# Side-chain changes in a nanobody designed against a Methanohalophilus TPR protein

Target sequence: MEGMAAEKWFQLGFHAEYPEDKIRCYSRVLEVEKDSLIWDNEAIALVWTNKGIAHSDLTEYQEAIRCFDHALELDGNNPDIWYNRGIVYS

Starting nanobody sequence: QVQLQESGGGLVEAGGSLRLSCLGSGLTSGFFYMGWFRQAPGKEREFVASIFLRFGITNYADSVKGRFTISRDNAKNTVYLQMSSLKPEDTAVYYCAGQTYSGRDVWGQGTQVTVSS

Co-folded model of the target and the binder:
């Protein structure tokens, strides 16, 4: 598991049924060594967004906001990230 | 609304081949990741194959490696699953799924593949 590539962790997170498992898998994507050509800022912002959505599904809204803010640091003009963040405050 | 629609399923004899297609529509931000998953009666849905669309990086379940190939047509918003050397245990409903750059997961309705002996 520790040698598992980011691509495999992403696949596991995408397929996972429960938000807790999604958070675990997407956190591993963020932690492991990554090819920066594949995992550029937009891709990493997406992983933070996925983690934020999973936290929001668990009603962990402070954690969700922190994840969306990380995503916005990387992809600050993405309206979809702003939309997801806004839903949490409403 | 972003949608995925599978086609190409059907009945095939063991050892045969089929090609599944997955057409994306309603895309505003495109897909980062697309894949095929399958569910046989009474079993959990399982991963089959996936592709990261930016660089065409593919992954396969061990059970299909060497027999199935995922590919894409950049011009058509379409992903394919070429299945060969089919076995009765490949019988399942096959789902196309993907994630957009907005973080939205999209699943198709599924297409039945039945492999007879």
């Amino acid at each position: 598991m520790e040698g598992m590539a980011a691509e495999k962790w992403f696949q596991l997170g995408f397929h996972a049924e429960y938000p807790e498992d999604k958070i675990r898998c997407y956190s591993r994507v963020l932690e492991v060594e990554k090819d920066s050509l594949i995992w550029d800022n937009e891709a990493i912002a997406l992983v933070w967004t996925n983690k934020g959505i999973a936290h929001s599904d668990l009603t962990e809204y402070q954690e969700a906001i922190r994840c969306f803010d990380h995503a916005l640091e990387l992809d600050g003009n993405n309206p979809d990230i702003w939309y997801n963040r806004g839903i949490v405050y409403s | 609304q972003v949608q995925l629609q599978e086609s190409g399923g059907g009945l095939v004899e063991a050892g045969g081949s089929l090609r599944l297609s997955c057409l994306g529509s309603g895309l505003t931000s495109g897909f980062f990741y697309m894949g095929w998953f399958r569910q046989a009666p009474g079993k959990e849905r399982e991963f089959v194959a996936s592709i990261f669309l930016r660089f065409g990086i593919t992954n396969y379940a061990d059970s299909v490696k060497g027999r199935f190939t995922i590919s894409r047509d950049n011009a058509k918003n379409t992903v394919y699953l070429q299945m060969s050397s089919l076995k009765p245990e490949d019988t399942a409903v096959y789902y196309c799924a993907g994630q957009t750059y907005s973080g939205r997961d999209v699943w198709g309705q599924g297409t039945q593949v039945t492999v007879s002996s």

The target is a TPR repeat-containing protein from Methanohalophilus, possibly a single domain of it. The site spans a helical face, including Phe10, Phe14, Lys22, Leu46 and Asn50, and a loop running from Leu37 to Asp40. The nanobody meets the helices with CDR1, CDR3 and several framework residues, while CDR2 reaches the loop. Numbering is sequential along each chain and follows no antibody scheme.

All structures and binding outcomes here are computed, and none is measured. Each step changes the incumbent, the best design so far, and is compared with it. Changes always refer to the nanobody.

## The CDR loops and the helical face

Step 1. If the nanobody is given I57P and A97D, it will likely bind the target worse. In CDR2, Pro57 keeps the contact that Ile57 makes with target Ile38 and adds Glu7. In CDR3, Asp97 replaces a methyl group against target Phe14 with a carboxylate, plausibly a poor partner for an aromatic ring. Some contacts form elsewhere, but the nanobody's Phe37 leaves target Phe14 and His15, and its Asp105 loses a salt bridge to Lys22. Neither change can be blamed alone.

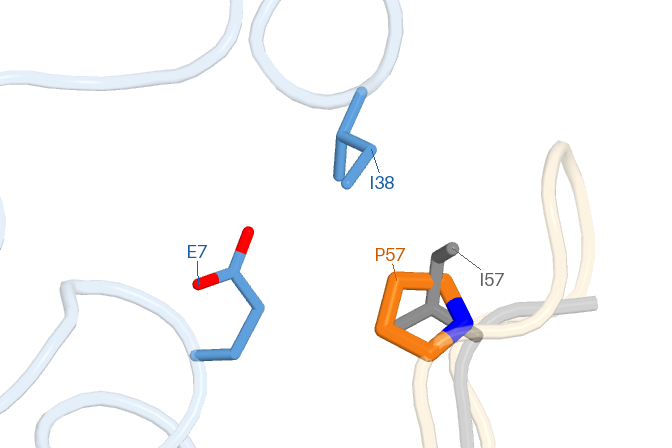
I57P beside target Glu7 and Ile38, with the old side chain in gray, the new one in orange and target residues in blue. Only one of the repeated predictions is pictured each time, with dashes for its possible hydrogen bonds; the text goes by what most predictions agree on, which may be fewer bonds.

Step 2. The change is F32V, and predicted affinity worsens sharply. Phe32 in CDR1 sits against a hydrophobic cluster of target Phe10, Trp39, Ala43 and Leu46. With valine, the complex cannot be modelled with confidence. The short, branched side chain probably cannot fill the space the ring occupies.

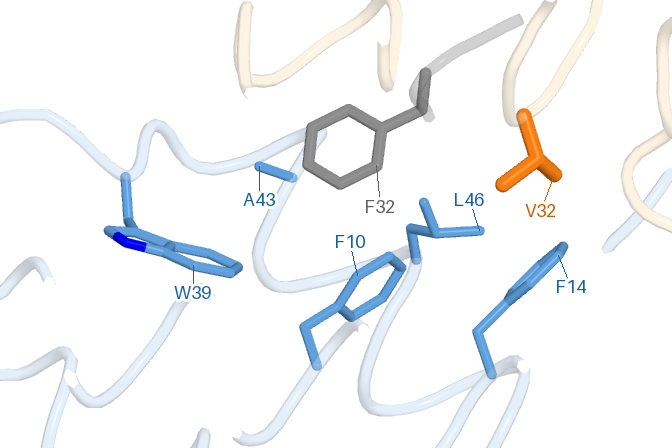
F32V with target Phe10, Phe14, Trp39, Ala43 and Leu46.

Step 3. The Y33R/Y101H variant's predicted binding falls far below the incumbent's. Tyr33 in CDR1 lies on target Phe10, Gln11 and Phe14, and Tyr101 in CDR3 rests on Glu42. The variant has no reliable placement on the target. A charged arginine may suit the largely aromatic patch poorly, but the two changes are not separated.

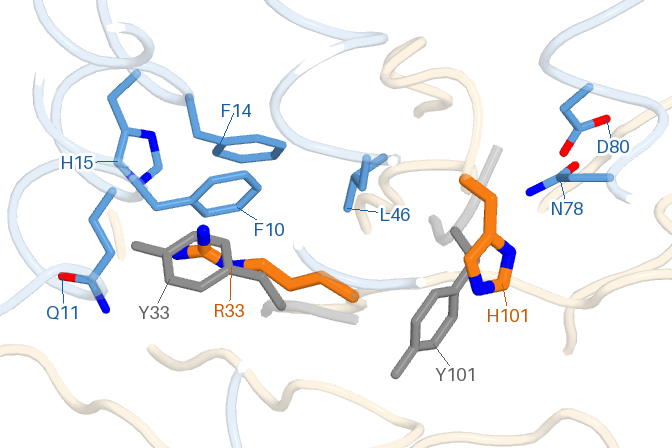
Y33R and Y101H with target Phe10, Gln11, Phe14, His15, Leu46, Asn78 and Asp80.

Step 4. The T100V variant's affinity is estimated to be lower than the incumbent's. This CDR3 position only grazes target Leu46 with either side chain, so the contacts do not explain the loss. The threonine hydroxyl may help shape the loop or keep it solvated.

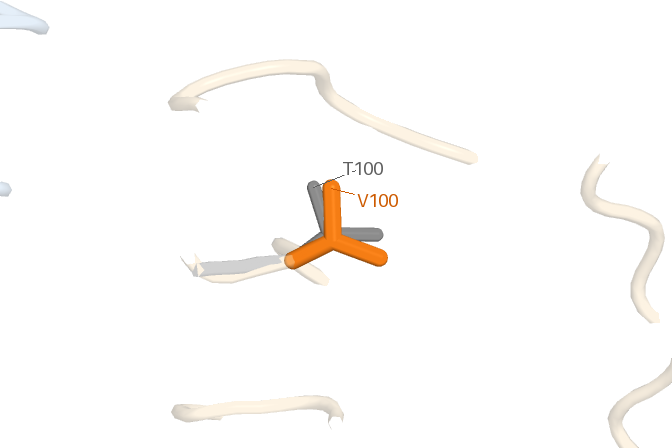
T100V, with no target residue near enough to be drawn.

Step 5. Together, S29D and Q99L push predicted binding steeply downward. Position 29 in CDR1 has no lasting contact before or after. In CDR3, Gln99 touches target Phe14 and hydrogen bonds to Asn50. Leu99 spreads across Phe10, Phe14, Leu46 and Asn50 but cannot form that bond. Leaving the target's amide without its partner may outweigh the extra packing, although Asp29 could also contribute.

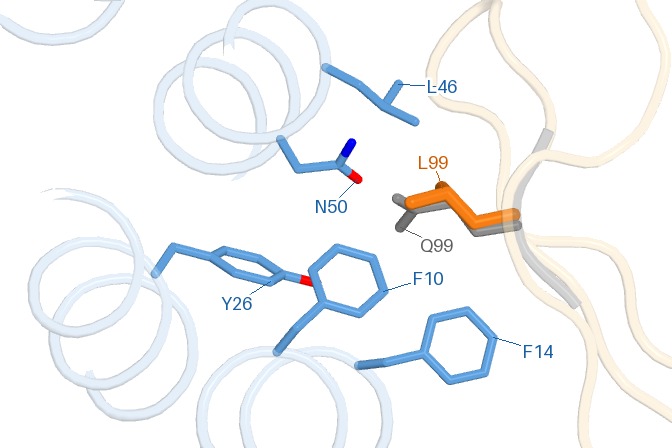
Q99L with target Phe10, Phe14, Tyr26, Leu46 and Asn50.

Step 6. Given F32V and Y33W, the nanobody will likely bind far worse. Trp33 keeps the tyrosine's contacts with target Phe10, Gln11 and Phe14. Val32 holds only Leu46, giving up Phe10, Trp39 and Ala43, and the salt bridge to target Lys22 disappears. F32V is already costly alone, so this step says little about tryptophan except that it does not make up the loss.

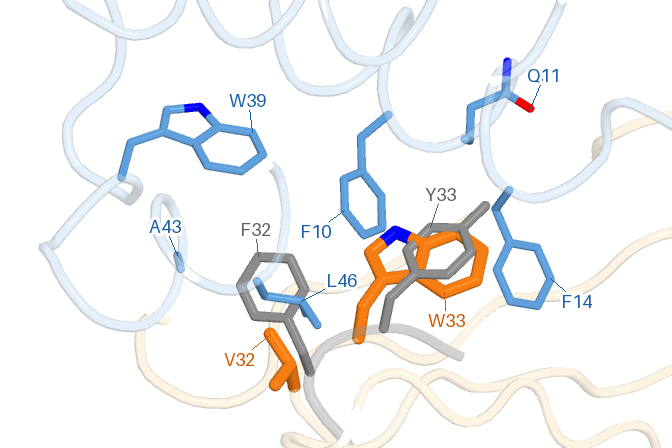
Y33W and F32V with target Phe10, Gln11, Phe14, Trp39, Ala43 and Leu46.

Step 7. With F32G and F52L, computed affinity worsens greatly. Phe52 in CDR2 contacts target Glu7, Phe10 and Trp39, sharing the aromatic pair with the nanobody's Phe32. Removing both rings leaves no dependable model of the complex. The result with valine suggests that glycine at 32 could be enough to cause this, so the role of Leu52 remains open.

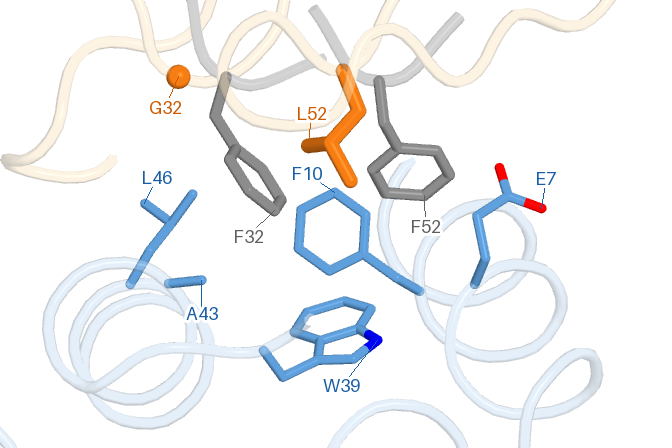
F32G and F52L with target Glu7, Phe10, Trp39, Ala43 and Leu46.

Step 8. The Y101L variant's modelled binding parallels the incumbent's. Leucine rests against target Glu42 as tyrosine does, suggesting that this contact needs neither the ring nor its hydroxyl. The incumbent keeps Tyr101.

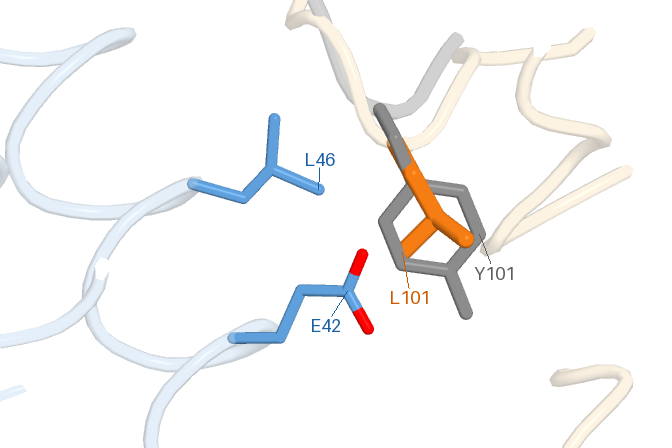
Y101L with target Glu42 and Leu46.

Step 9. The D105T variant's affinity is estimated to be below the incumbent's. Asp105 in CDR3 touches target Phe14 and pairs with Lys22. Neutral threonine keeps the packing but loses the salt bridge, and the nanobody's framework Trp107 also leaves Phe14. New contacts with target His15 and Glu7 evidently do not compensate, which points to the negative charge as useful here.

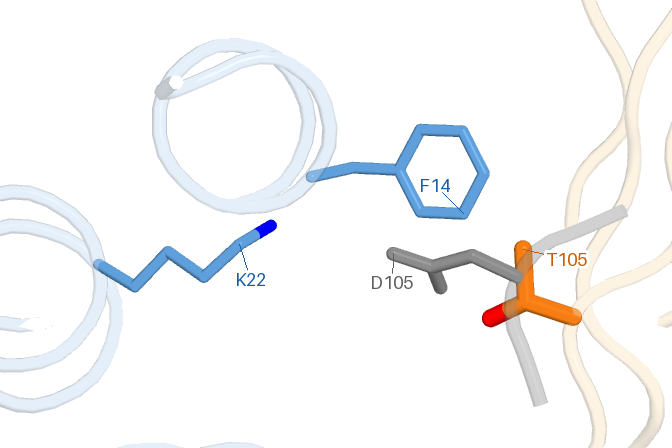
D105T with target Phe14 and Lys22.

## CDR1, CDR2 and the surface around the target loop

Step 10. In combination, M34R and F55I push predicted binding upward. Position 34 in CDR1 makes no consistent target contact as either residue. In CDR2, Phe55 covers target Leu37 and Ile38, whereas Ile55 contacts only Leu37 in this model. The nanobody's Phe52 now reaches Ile38, and its Arg54 gains a hydrogen bond to the Leu37 backbone. The smaller side chain may let CDR2 settle better against the loop, but an indirect effect of Arg34 cannot be excluded. Both changes enter the incumbent.

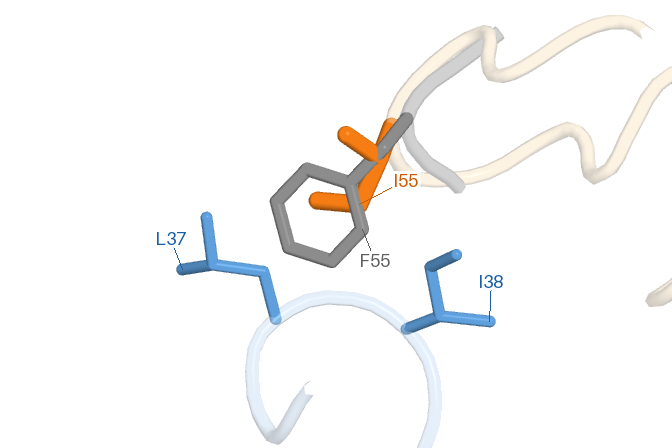
F55I with target Leu37 and Ile38.

Step 11. If the nanobody is given F32L, it will likely bind much worse. Leucine still reaches target Phe10, Trp39, Ala43 and Leu46, but misses Ile38, which Phe32 touches in this incumbent. Farther away, framework Arg45 and Trp107 lose their contacts with target His15, and Asp105 parts from Lys22. Hydrophobicity alone seems insufficient: the broad, flat ring may set how the whole nanobody sits.

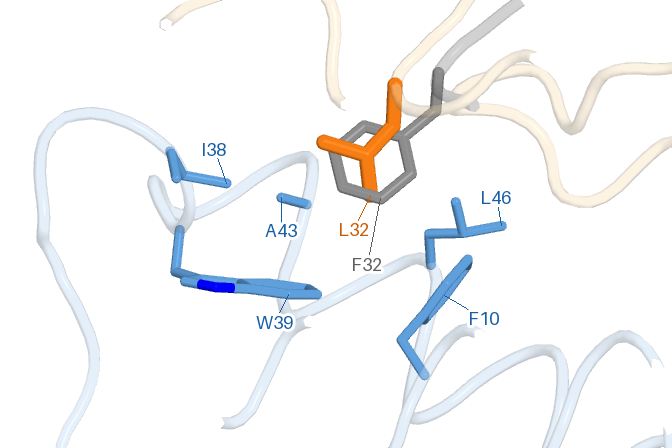
F32L with target Phe10, Ile38, Trp39, Ala43 and Leu46.

Step 12. The change is N59H, and predicted affinity is maintained. Asn59 in CDR2 only brushes target Glu7, while histidine lies more fully against it. This added contact brings no clear benefit, and the incumbent keeps Asn59.

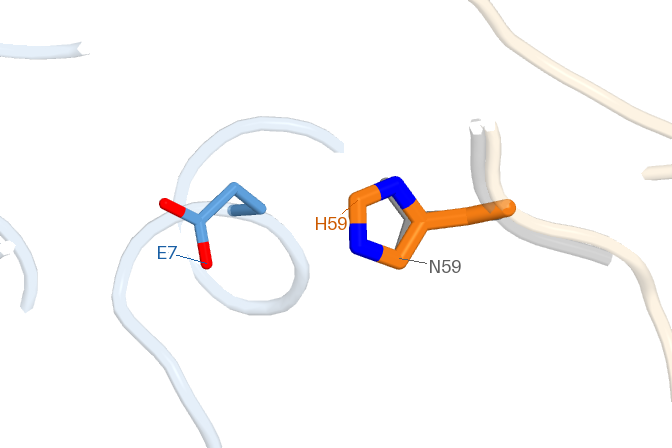
N59H with target Glu7.

## CDR3 and neighboring contacts

Step 13. The Q99N variant's predicted binding outperforms the incumbent's. Gln99 here contacts target Phe14 and Leu46 and hydrogen bonds to Asn50. Asparagine, shorter by a methylene, keeps Phe14 and the hydrogen bond while trading Leu46 for Phe10. The compact amide probably fits more easily beside the aromatic rings while still satisfying its polar partner. Asn99 joins Arg34 and Ile55 in the incumbent.

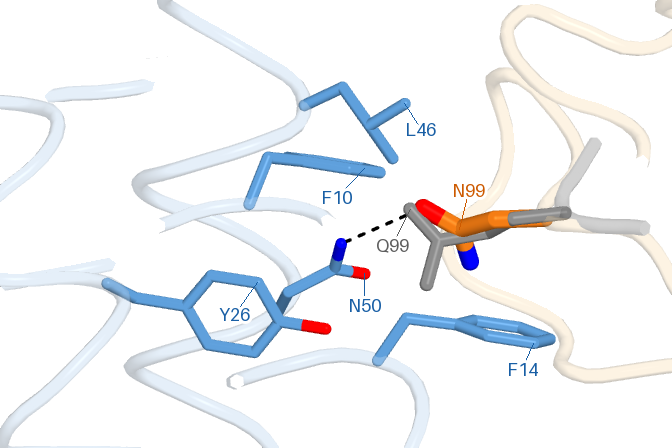
Q99N with target Phe10, Phe14, Tyr26, Leu46 and Asn50.

Step 14. The G98S/N99Y variant's affinity is estimated to be far lower than the incumbent's. Gly98 just skims target Phe14, and Asn99 sits among Phe10, Phe14 and Asn50. Both replacements add bulk, and no convincing bound arrangement emerges. Crowding is a reasonable inference, though it cannot be assigned to either change.

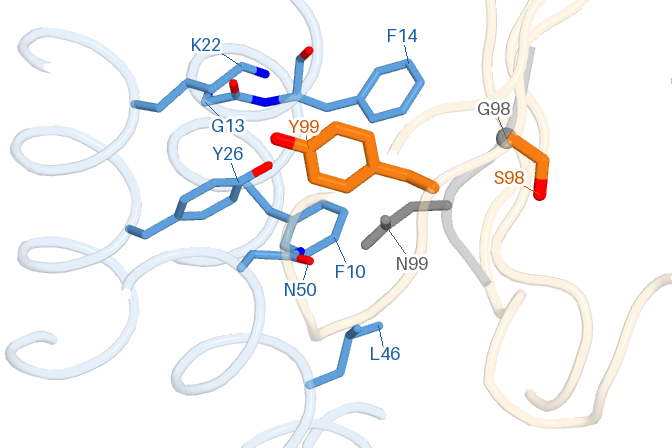
N99Y and G98S laid onto the earlier design's pose, with target Phe10, Gly13, Phe14, Lys22, Tyr26, Leu46 and Asn50.

Step 15. D105Y pushes computed binding sharply downward. Tyrosine stays on target Phe14 and forms a hydrogen bond to Tyr26, but gives up the salt bridge to Lys22. As with threonine, a neutral polar group appears unable to replace the charge, and the large ring may add a steric cost.

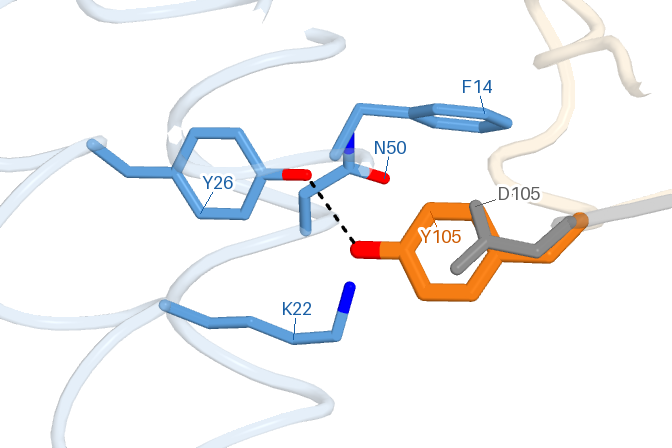
D105Y with target Phe14, Lys22, Tyr26 and Asn50.

Step 16. Given Y33P and Y101L, the nanobody will likely bind far worse. The variant cannot be confidently positioned on the target. Because Y101L alone is tolerated on an earlier incumbent, proline is the likelier cause. It removes the aromatic ring facing target Phe10, Gln11 and Phe14 and may also distort the CDR1 backbone.

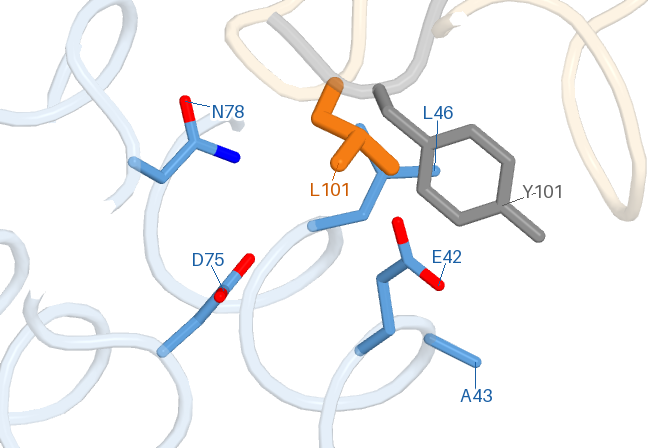
Y101L with target Glu42, Ala43, Leu46, Asp75 and Asn78.

Step 17. With I57G, predicted affinity is essentially unchanged. Ile57 in CDR2 touches target Ile38, and glycine makes no persistent contact. That packing therefore seems dispensable, perhaps because other nanobody residues also reach the loop. Ile57 is retained.

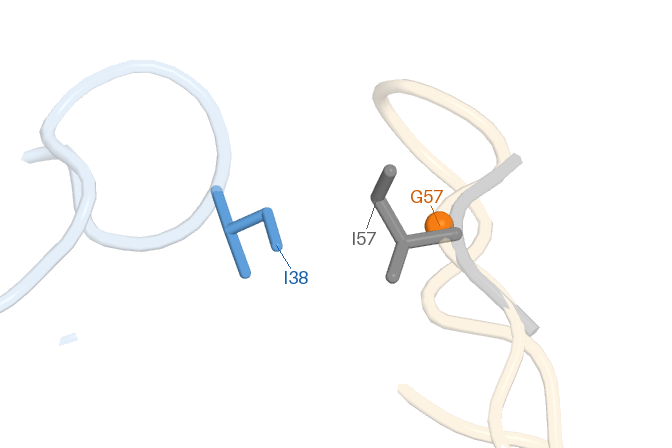
I57G with target Ile38.

Step 18. The N99H variant's modelled binding underperforms the incumbent's by a wide margin. Histidine keeps target Phe10, Phe14 and the hydrogen bond to Asn50, and adds packing against Leu46 and Asn50. The hydrogen bond is thus not sufficient, and the contacts alone do not explain the drop. Taken with the leucine and tyrosine variants, the result suggests a space better shaped for a slim amide than for a branched hydrocarbon or a ring.

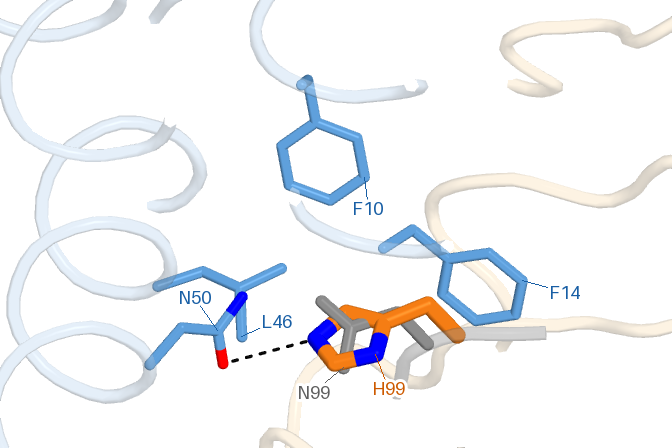
N99H with target Phe10, Phe14, Leu46 and Asn50.

## The interface as a whole

The best design carries M34R, F55I and Q99N. It is predicted to bind far better than the starting nanobody, and its interface is modelled with confidence.

Final nanobody sequence: QVQLQESGGGLVEAGGSLRLSCLGSGLTSGFFYRGWFRQAPGKEREFVASIFLRIGITNYADSVKGRFTISRDNAKNTVYLQMSSLKPEDTAVYYCAGNTYSGRDVWGQGTQVTVSS

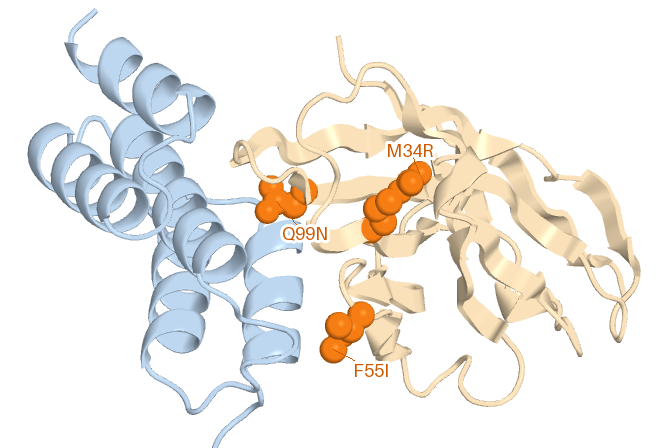
The final complex, with the target in pale blue, the nanobody in pale orange and side chains that differ from the start as orange spheres.

The predictions favor an aromatic core held in place by well-matched polar contacts. The clearest preference is for phenylalanine at nanobody position 32, against target Phe10, Trp39, Ala43 and Leu46, where even leucine falls short. Tyr33 and Phe52 cover adjoining aromatic surface and are best kept, although neither is changed in isolation. Position 99 favors a small amide that hydrogen bonds to target Asn50, with asparagine ahead of glutamine. Position 105 favors aspartate opposite target Lys22.

At the target loop, the favored design places Ile55 on Leu37 and Ile38, while Arg54 bonds to the Leu37 backbone and pairs with Asp40. The support for Ile55 applies only in combination with Arg34. Threonine is preferred to valine at 100, whereas Gly57, His59 and Leu101 are each tolerated without gain.

The predictions argue against shrinking the ring at 32, placing bulky side chains at 99 or removing the charge at 105. More tentatively, they disfavor arginine or proline at 33 and a charge at 97 beside target Phe14. Extra contacts are a poor guide on this surface, where side-chain shape and polar pairing appear to matter more.